Sequence variants of a nanobody against a DUF4287 protein

The target is a DUF4287 domain-containing protein from Actinomycetes.

Target sequence: MEGSIRTRSGSVTGMTEPVKGPASYFPSIEQKYGRPIAEWQTVIRSSDLTKHKELVDWLKGEYGMGHGHANALVKHTLDEDAAG

Starting nanobody, numbered sequentially along the chain: QVQLQESGGGLVQPGGSLRLSCAASGYGSDYNTDNWVRQAPGEGREWVSGINRRGNRTYYADSVKGRFTIARDNVKNTLYLLMDSLKSDDTAVYYCARGDPFPLGGKIKTYWGQGTQVTVSS

Backbone model:
């Protein structure tokens, strides 16, 4: 993701514009909610919930997070965990 | 209302081991995670490890990965942290937390224990 140039993928994660991946949302997430991405990822990783939609809905309901922000956090976190 | 009580801290030499326990009482709390958080003198709080309510998913800070093991016993309603290969940098007060370990100004209710001191000194 960082340090890579990729052609746009049209098939994953509910992309709304030709924007580069979920990390493009991270500055606005940190600014709006006052919490570093790493702390959000910790909360996501420690949950009983494992599926993308469940985690997104939970972040929206429990933290009042906007859909785009929740989607970006969850996708990035699950993709990281799948790679490691 | 949930009450949490830590135990098992103490003084240990580098390379040693300790097992911390956190007994929870009270039911009906709404939570997804239990966590261990530590605070060294003069430092901010540092998240150490988390476990989900079922107990089958565990996560660790990079600084403790491979040395610490979090576990829970849902029959006893007790959270554990098994600490091996302890280093002087692990010296801190260790707290258990039920709920989100990163405060957000009161919208999310997290229950905290009183803390137990771990000191790693040669």
């Amino acid at each position: 993701m960082e340090g890579s140039i990729r052609t746009r993928s049209g098939s994953v994660t509910g992309m709304t514009e030709p924007v580069k991946g979920p990390a493009s949302y991270f500055p606005s997430i940190e600014q709006k909610y006052g919490r570093p991405i790493a702390e959000w990822q910790t909360v996501i990783r420690s949950s009983d919930l494992t599926k993308h939609k469940e985690l997104v809905d939970w972040l929206k309901g429990e933290y009042g997070m906007g859909h785009g922000h929740a989607n970006a956090l969850v996708k990035h976190t699950l993709d990281e965990d799948a790679a490691g | 209302q949930v009450q949490l009580q830590e135990s098992g801290g103490g003084l240990v030499q580098p390379g040693g081991s300790l097992r911390l326990s956190c007994a929870a009482s009270g039911y009906g709390s709404d939570y997804n995670t239990d966590n261990w958080v530590r605070q060294a003198p003069g430092e901010g709080r540092e998240w150490v490890s988390g476990i989900n309510r079922r107990g089958n998913r565990t996560y660790y800070a990079d600084s403790v990965k491979g040395r610490f093991t979090i576990a829970r016993d849902n029959v006893k309603n007790t959270l554990y942290l098994l600490m091996d290969s302890l280093k002087s940098d692990d010296t801190a007060v260790y707290y258990c937390a039920r709920g989100d370990p990163f405060p957000l100004g009161g919208k999310i209710k997290t229950y905290w224990g009183q803390g137990t001191q771990v000191t790693v000194s040669s």

All structures, and the effect of every swap, are computed predictions rather than measurements.

The first variant makes two swaps in the binder's CDR3, D100Q and F102Q, and predicted affinity falls. In the starting design, Asp100 forms a salt bridge with target Arg35 and a hydrogen bond with target Tyr63, while Phe102 lies against the target's Arg35, Glu39, Thr42 and Val43. Glutamine supplies neither the charge nor the ring. The variant has no reliable modelled placement, and either loss could be responsible. The starting design remains the incumbent, the best so far.

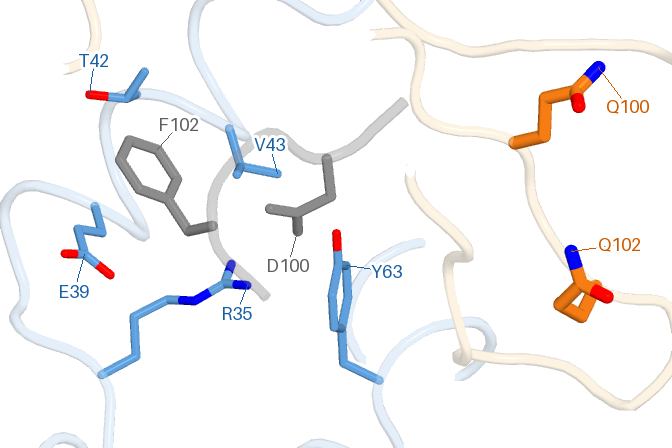
D100Q and F102Q laid onto the incumbent's pose, with old side chains in gray, new ones in orange, and target Arg35, Glu39, Thr42, Val43 and Tyr63 in blue. Throughout, dashed lines are the polar contacts of just the one model drawn; a bond that most other predictions lack is treated as absent in the text.

Pairing R57E in CDR2 with L104Y in CDR3 gives a variant that underperforms in silico. Binder Arg57 donates hydrogen bonds to the backbone of the target loop at Ser47 and Leu49, and binder Leu104 rests on target Arg35 and Tyr63. Glutamate cannot donate those bonds, which is a plausible cause, but the new pose is uncertain and the tyrosine may contribute.

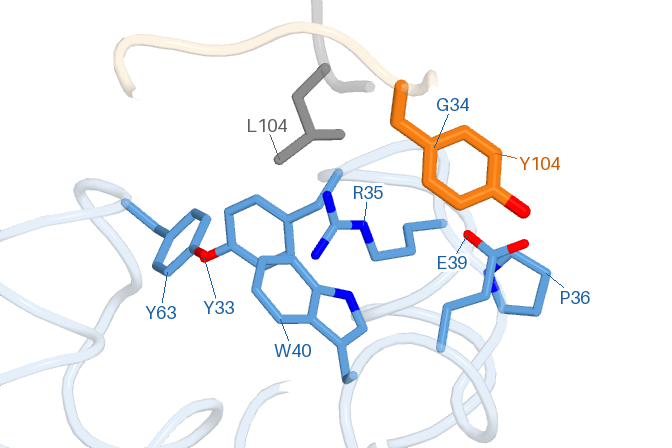
L104Y laid onto the incumbent's pose, near target Tyr33, Arg35, Trp40 and Tyr63.

With F102Y alone, predicted affinity falls. The swap only adds a hydroxyl to the ring that covers the target helix at Glu39, Thr42 and Val43. That patch may lack the room or a hydrogen-bonding partner for it, although without a dependable pose for the variant this is only an inference.

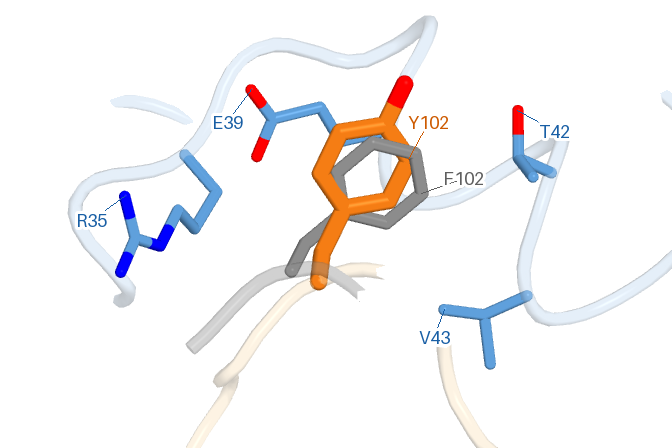
F102Y beside target Arg35, Glu39, Thr42 and Val43.

The single swap D100T also underperforms the incumbent in silico. Threonine can still hydrogen-bond, but it is neutral and cannot replace the salt bridge to target Arg35. Its own contacts cannot be assigned with confidence, but the result suggests that being small and polar is not enough here.

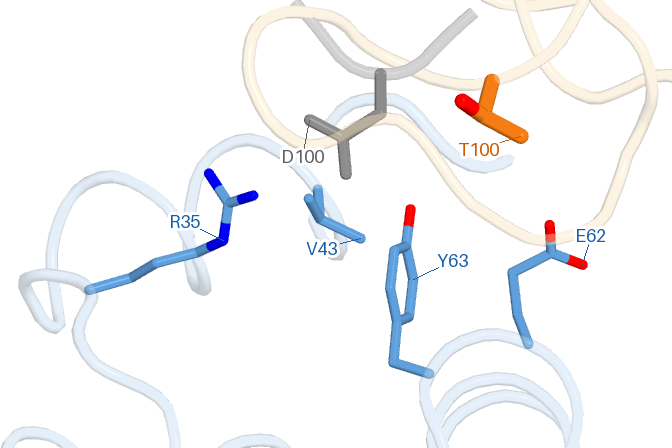
D100T with target Arg35, Val43, Glu62 and Tyr63.

Next, T33S in CDR1 comes with D100Y, and predicted affinity drops. Binder Thr33 sits against target Ser46, and serine trims a methyl group from it. Tyrosine puts a bulky neutral ring where Asp100 engages target Arg35 and Tyr63. No clear binding geometry emerges. Loss of the carboxylate would fit the other swaps at position 100, though this pair does not isolate it.

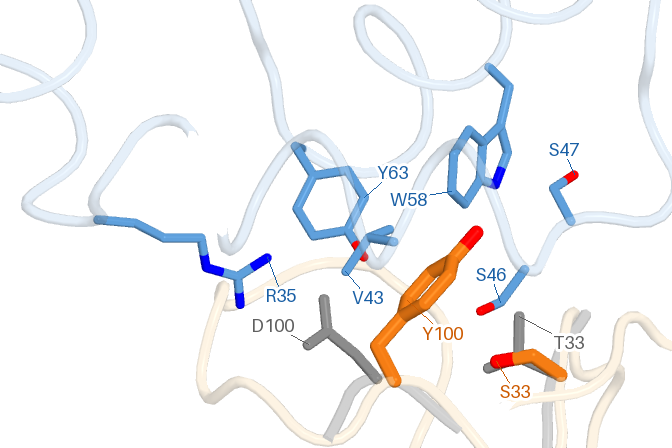
T33S and D100Y laid onto the incumbent's pose, among target Arg35, Ser46, Trp58 and Tyr63.

R57Y, in CDR2, underperforms in silico. Arginine offers several hydrogen-bond donors at the end of a flexible chain, which suits the backbone carbonyls of target Ser47 and Leu49. A rigid ring with one hydroxyl probably cannot serve both, though the variant's position on the target is unresolved.

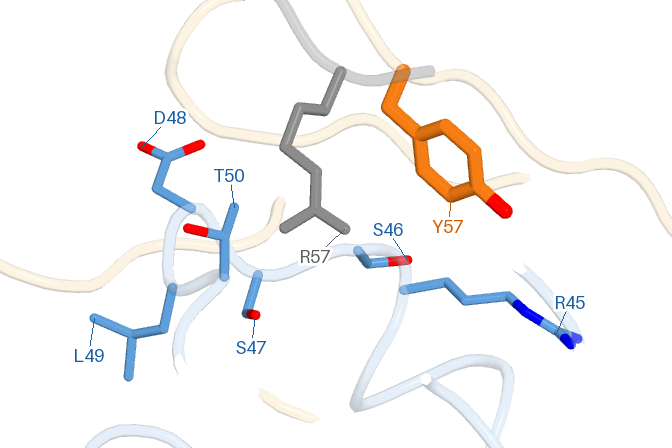
R57Y next to the target stretch from Arg45 to Thr50.

Combining N32I in CDR1 with L104F in CDR3 leaves predicted affinity about level. Binder Asn32 touches target Ser47 and Trp58, whereas isoleucine keeps only Trp58. Phe104 retains the leucine's contacts with target Arg35 and Tyr63 and also reaches Trp40. The swaps may both be neutral, or a gain may offset a loss. Neither is carried forward.

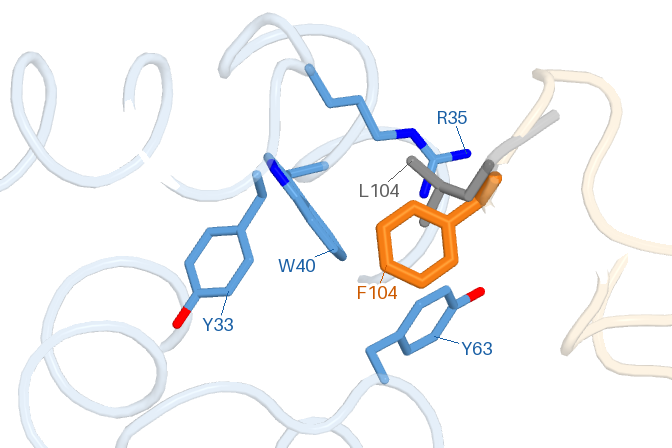
L104F among target Tyr33, Arg35, Trp40 and Tyr63.

Predicted affinity falls with R57Q. Glutamine can donate hydrogen bonds, but it is shorter than arginine and uncharged, and the variant cannot be placed reliably. Taken with the glutamate and tyrosine variants, this suggests that the target backbone at Ser47 and Leu49 favors arginine's combination of reach, donors and positive charge.

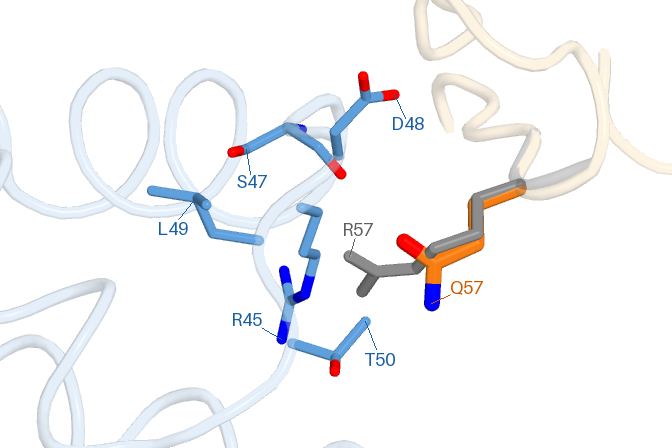
R57Q laid onto the incumbent's pose, by target Arg45, Ser47, Asp48, Leu49 and Thr50.

A variant carrying Y59E in CDR2 and G105R in CDR3 outperforms the incumbent in silico. Glu59 lies against target Arg45, as the tyrosine does, and brings a complementary charge, although no salt bridge is modelled. Gly105 has no consistent target contact, while Arg105 grazes the target's Lys32, Tyr33 and Gly34. Binder Arg57 also gains contact with target Arg45. Better electrostatics around Arg45 is a reasonable explanation, but the credit cannot be divided between the swaps. Both pass into the new incumbent.

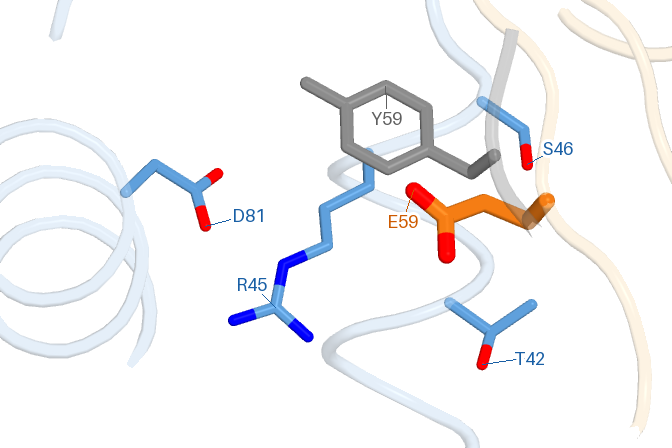
Y59E with target Thr42, Arg45, Ser46 and Asp81.

On that background come two CDR2 swaps, G50Q and N52R, and predicted affinity falls sharply. Binder Gly50 just brushes target Ser46. Binder Asn52 makes a main-chain hydrogen bond with that serine, nestles against target Ser47 and Asp48, and hydrogen-bonds to Asp48. An arginine might seem a good partner for the aspartate, but two larger side chains probably crowd a place where the backbones meet closely. There is no trustworthy pose to confirm this.

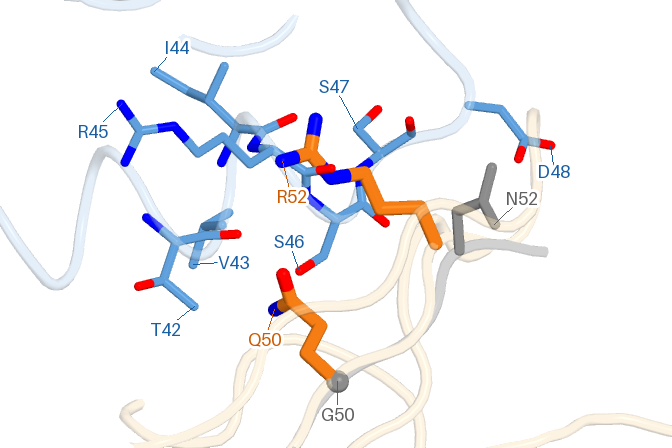
G50Q and N52R laid onto the incumbent's pose, along target Thr42 through Asp48.

N32L together with E59D underperforms in silico. In this incumbent, binder Asn32 contacts target Trp58, and leucine touches Ser47 as well. The shorter Asp59 only skims target Thr42 and Arg45, where glutamate sits against Arg45, and binder Arg57 picks up target Thr50. Reach may matter as well as charge at position 59, but the leucine could equally account for the decline.

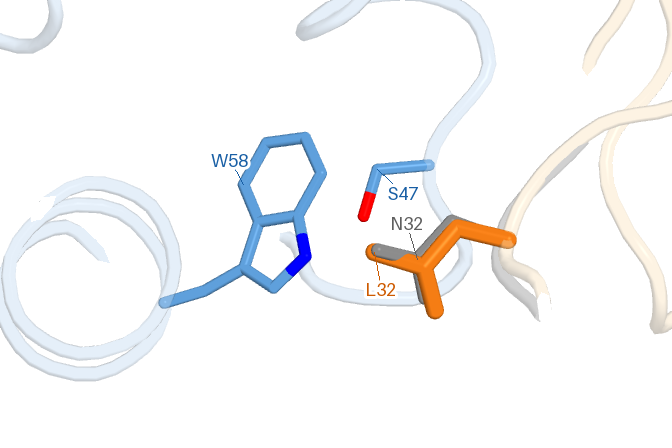
N32L beside target Ser47 and Trp58.

When T33S is made alone, predicted affinity rises. Threonine rests on target Ser46, and serine makes only glancing contact with it, so the contacts do not explain the gain. The result does suggest that D100Y was the liability in the earlier pairing, though the background differs. Ser33 joins Glu59 and Arg105 in the incumbent.

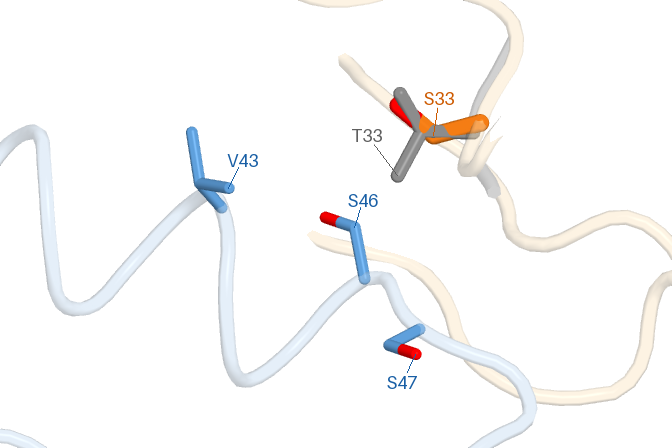
T33S near target Val43, Ser46 and Ser47.

The next variant couples N32L with K107G in CDR3 and underperforms by a wide margin in silico. Binder Asn32 now hydrogen-bonds to target Ser47. Leucine gives up that bond while spreading over target Val43, Ser46, Ser47 and Trp58. Glycine removes the light contact of binder Lys107 with target Tyr63. Elsewhere, binder Arg57 loses a hydrogen bond to the backbone of target Arg45, and binder Phe102 no longer leans on target Arg35. A more flexible CDR3 could add to the cost of the leucine, but K107G is not isolated.

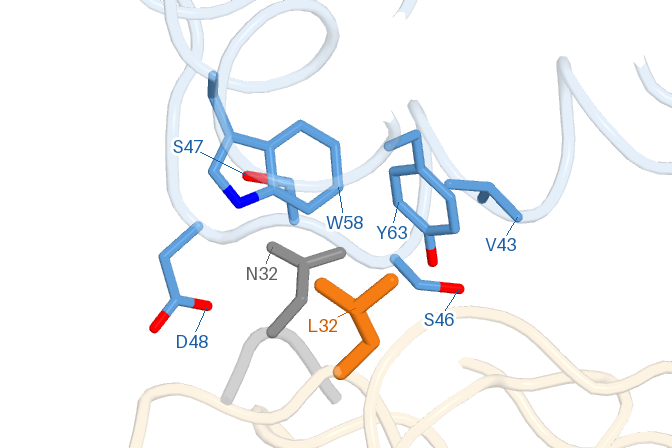
N32L with target Val43, Ser46, Ser47, Asp48, Trp58 and Tyr63.

Predicted affinity falls with N32R. The arginine forms a salt bridge with target Asp48 and lies along Ser47, Leu49 and Trp58, but the hydrogen bond to Ser47 is gone. Binder Asn52 and the backbone of binder Arg53 both lose their hydrogen bonds to Asp48, and Asn52 also loses contact with Ser47. The new salt bridge appears to come at the expense of a CDR2 network that already serves this aspartate well.

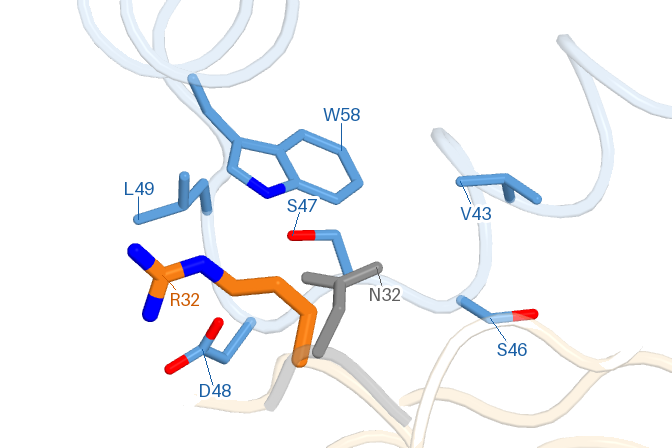
N32R among target Ser47, Asp48, Leu49 and Trp58.

N32L by itself underperforms the incumbent in silico. Leucine keeps the asparagine's contacts with target Ser47 and Trp58, but its side chain cannot hydrogen-bond to the serine. Since the two residues are similar in size, the missing polar interaction is the likeliest cause.

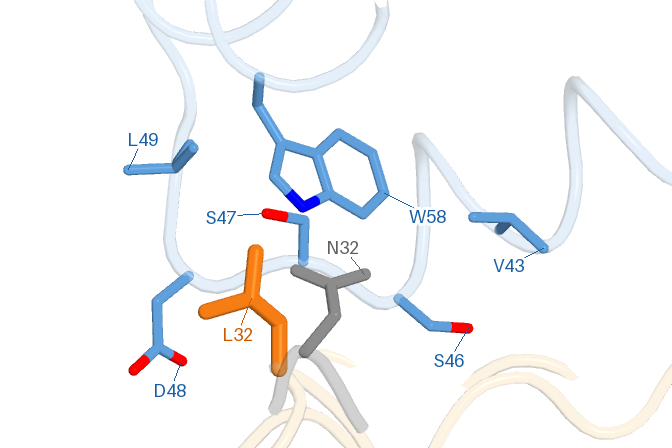
N32L near target Val43, Ser47, Leu49 and Trp58.

With N32L and the CDR2 swap R54S together, predicted affinity falls steeply. Here Leu32 touches only target Trp58. Ser54 preserves the backbone hydrogen bond to target Asp48 and adds another, but gives up the arginine's packing against that residue and its positive charge. The drop is larger than for N32L alone, which suggests that Arg54 is worth more than the extra bond, at least alongside Leu32.

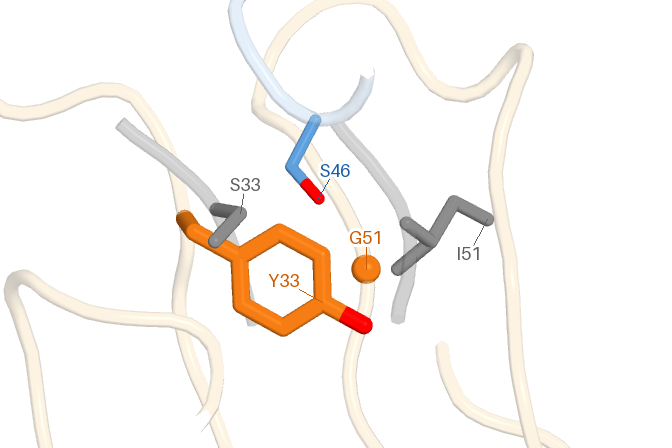
S33Y and I51G beside target Ser46.



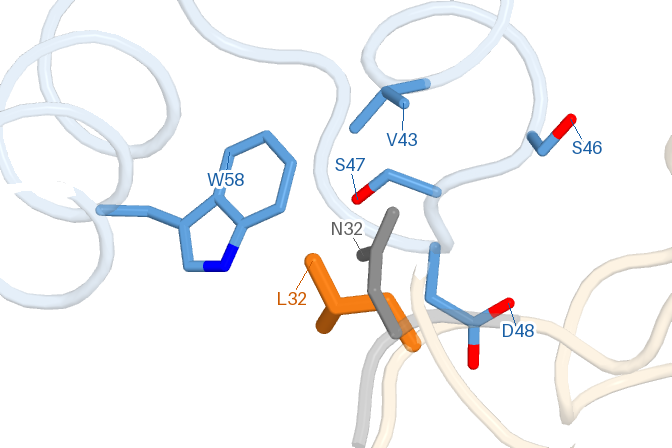
N32L with target Val43, Ser46, Ser47, Asp48 and Trp58.

Just before that N32L and R54S pair in the series comes a variant of the same incumbent with S33Y in CDR1 and I51G in CDR2, which underperforms heavily in silico. Binder Ser33 and Ile51 each brush target Ser46. Tyrosine presses against it, glycine loses touch, and the nanobody shifts on the target. Binder Arg53 gains a salt bridge to target Asp48, and binder Pro101 meets target Thr42 and Val43, but framework Trp47 leaves Thr42 and binder Asn52 stops packing against Ser47 and Asp48. Added bulk at 33 or a loosened CDR2 could drive the shift.

The best design overall carries T33S, Y59E and G105R. It far outperforms the start in silico, and its interface is predicted with moderate confidence.

Final nanobody: QVQLQESGGGLVQPGGSLRLSCAASGYGSDYNSDNWVRQAPGEGREWVSGINRRGNRTEYADSVKGRFTIARDNVKNTLYLLMDSLKSDDTAVYYCARGDPFPLRGKIKTYWGQGTQVTVSS

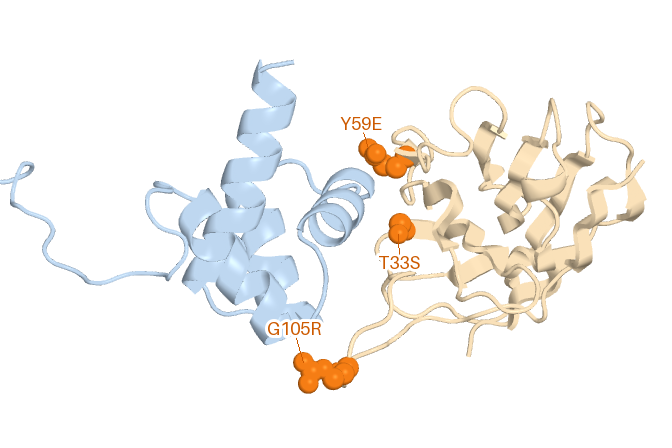
The whole final complex, with the target in pale blue, the binder in pale orange, and the side chains changed by T33S, Y59E and G105R as orange spheres.

The predictions favor a binder that holds two neighboring parts of this target. On the surface formed by target Arg35, the helix from Glu39 to Val43, and Tyr63, they favor aspartate at binder position 100 for the salt bridge and hydrogen bond, an unsubstituted phenylalanine ring at 102, and a hydrophobic side chain at 104, where leucine serves and phenylalanine may be tolerated. Framework Trp47 adds a contact with target Thr42.

Along the target stretch from Arg45 to Thr50, the preference is for well-placed polar groups on the binder: asparagine at 32 for Ser47, Asn52 and the backbone at 53 and 54 for Asp48, probably an arginine side chain at 54, and arginine at 57 for the target backbone. Serine is preferred to threonine at 33. Glutamate at 59, facing target Arg45, is favored jointly with arginine at 105. The predictions argue against neutralizing Asp100, replacing Arg57 or Phe102, putting leucine or arginine at 32, and, on the evidence of paired swaps, adding bulk at 33, 50 and 52 or glycine at 51 and 107. An extra contact is unlikely to raise predicted affinity if it disrupts the hydrogen bonds already holding the target loop.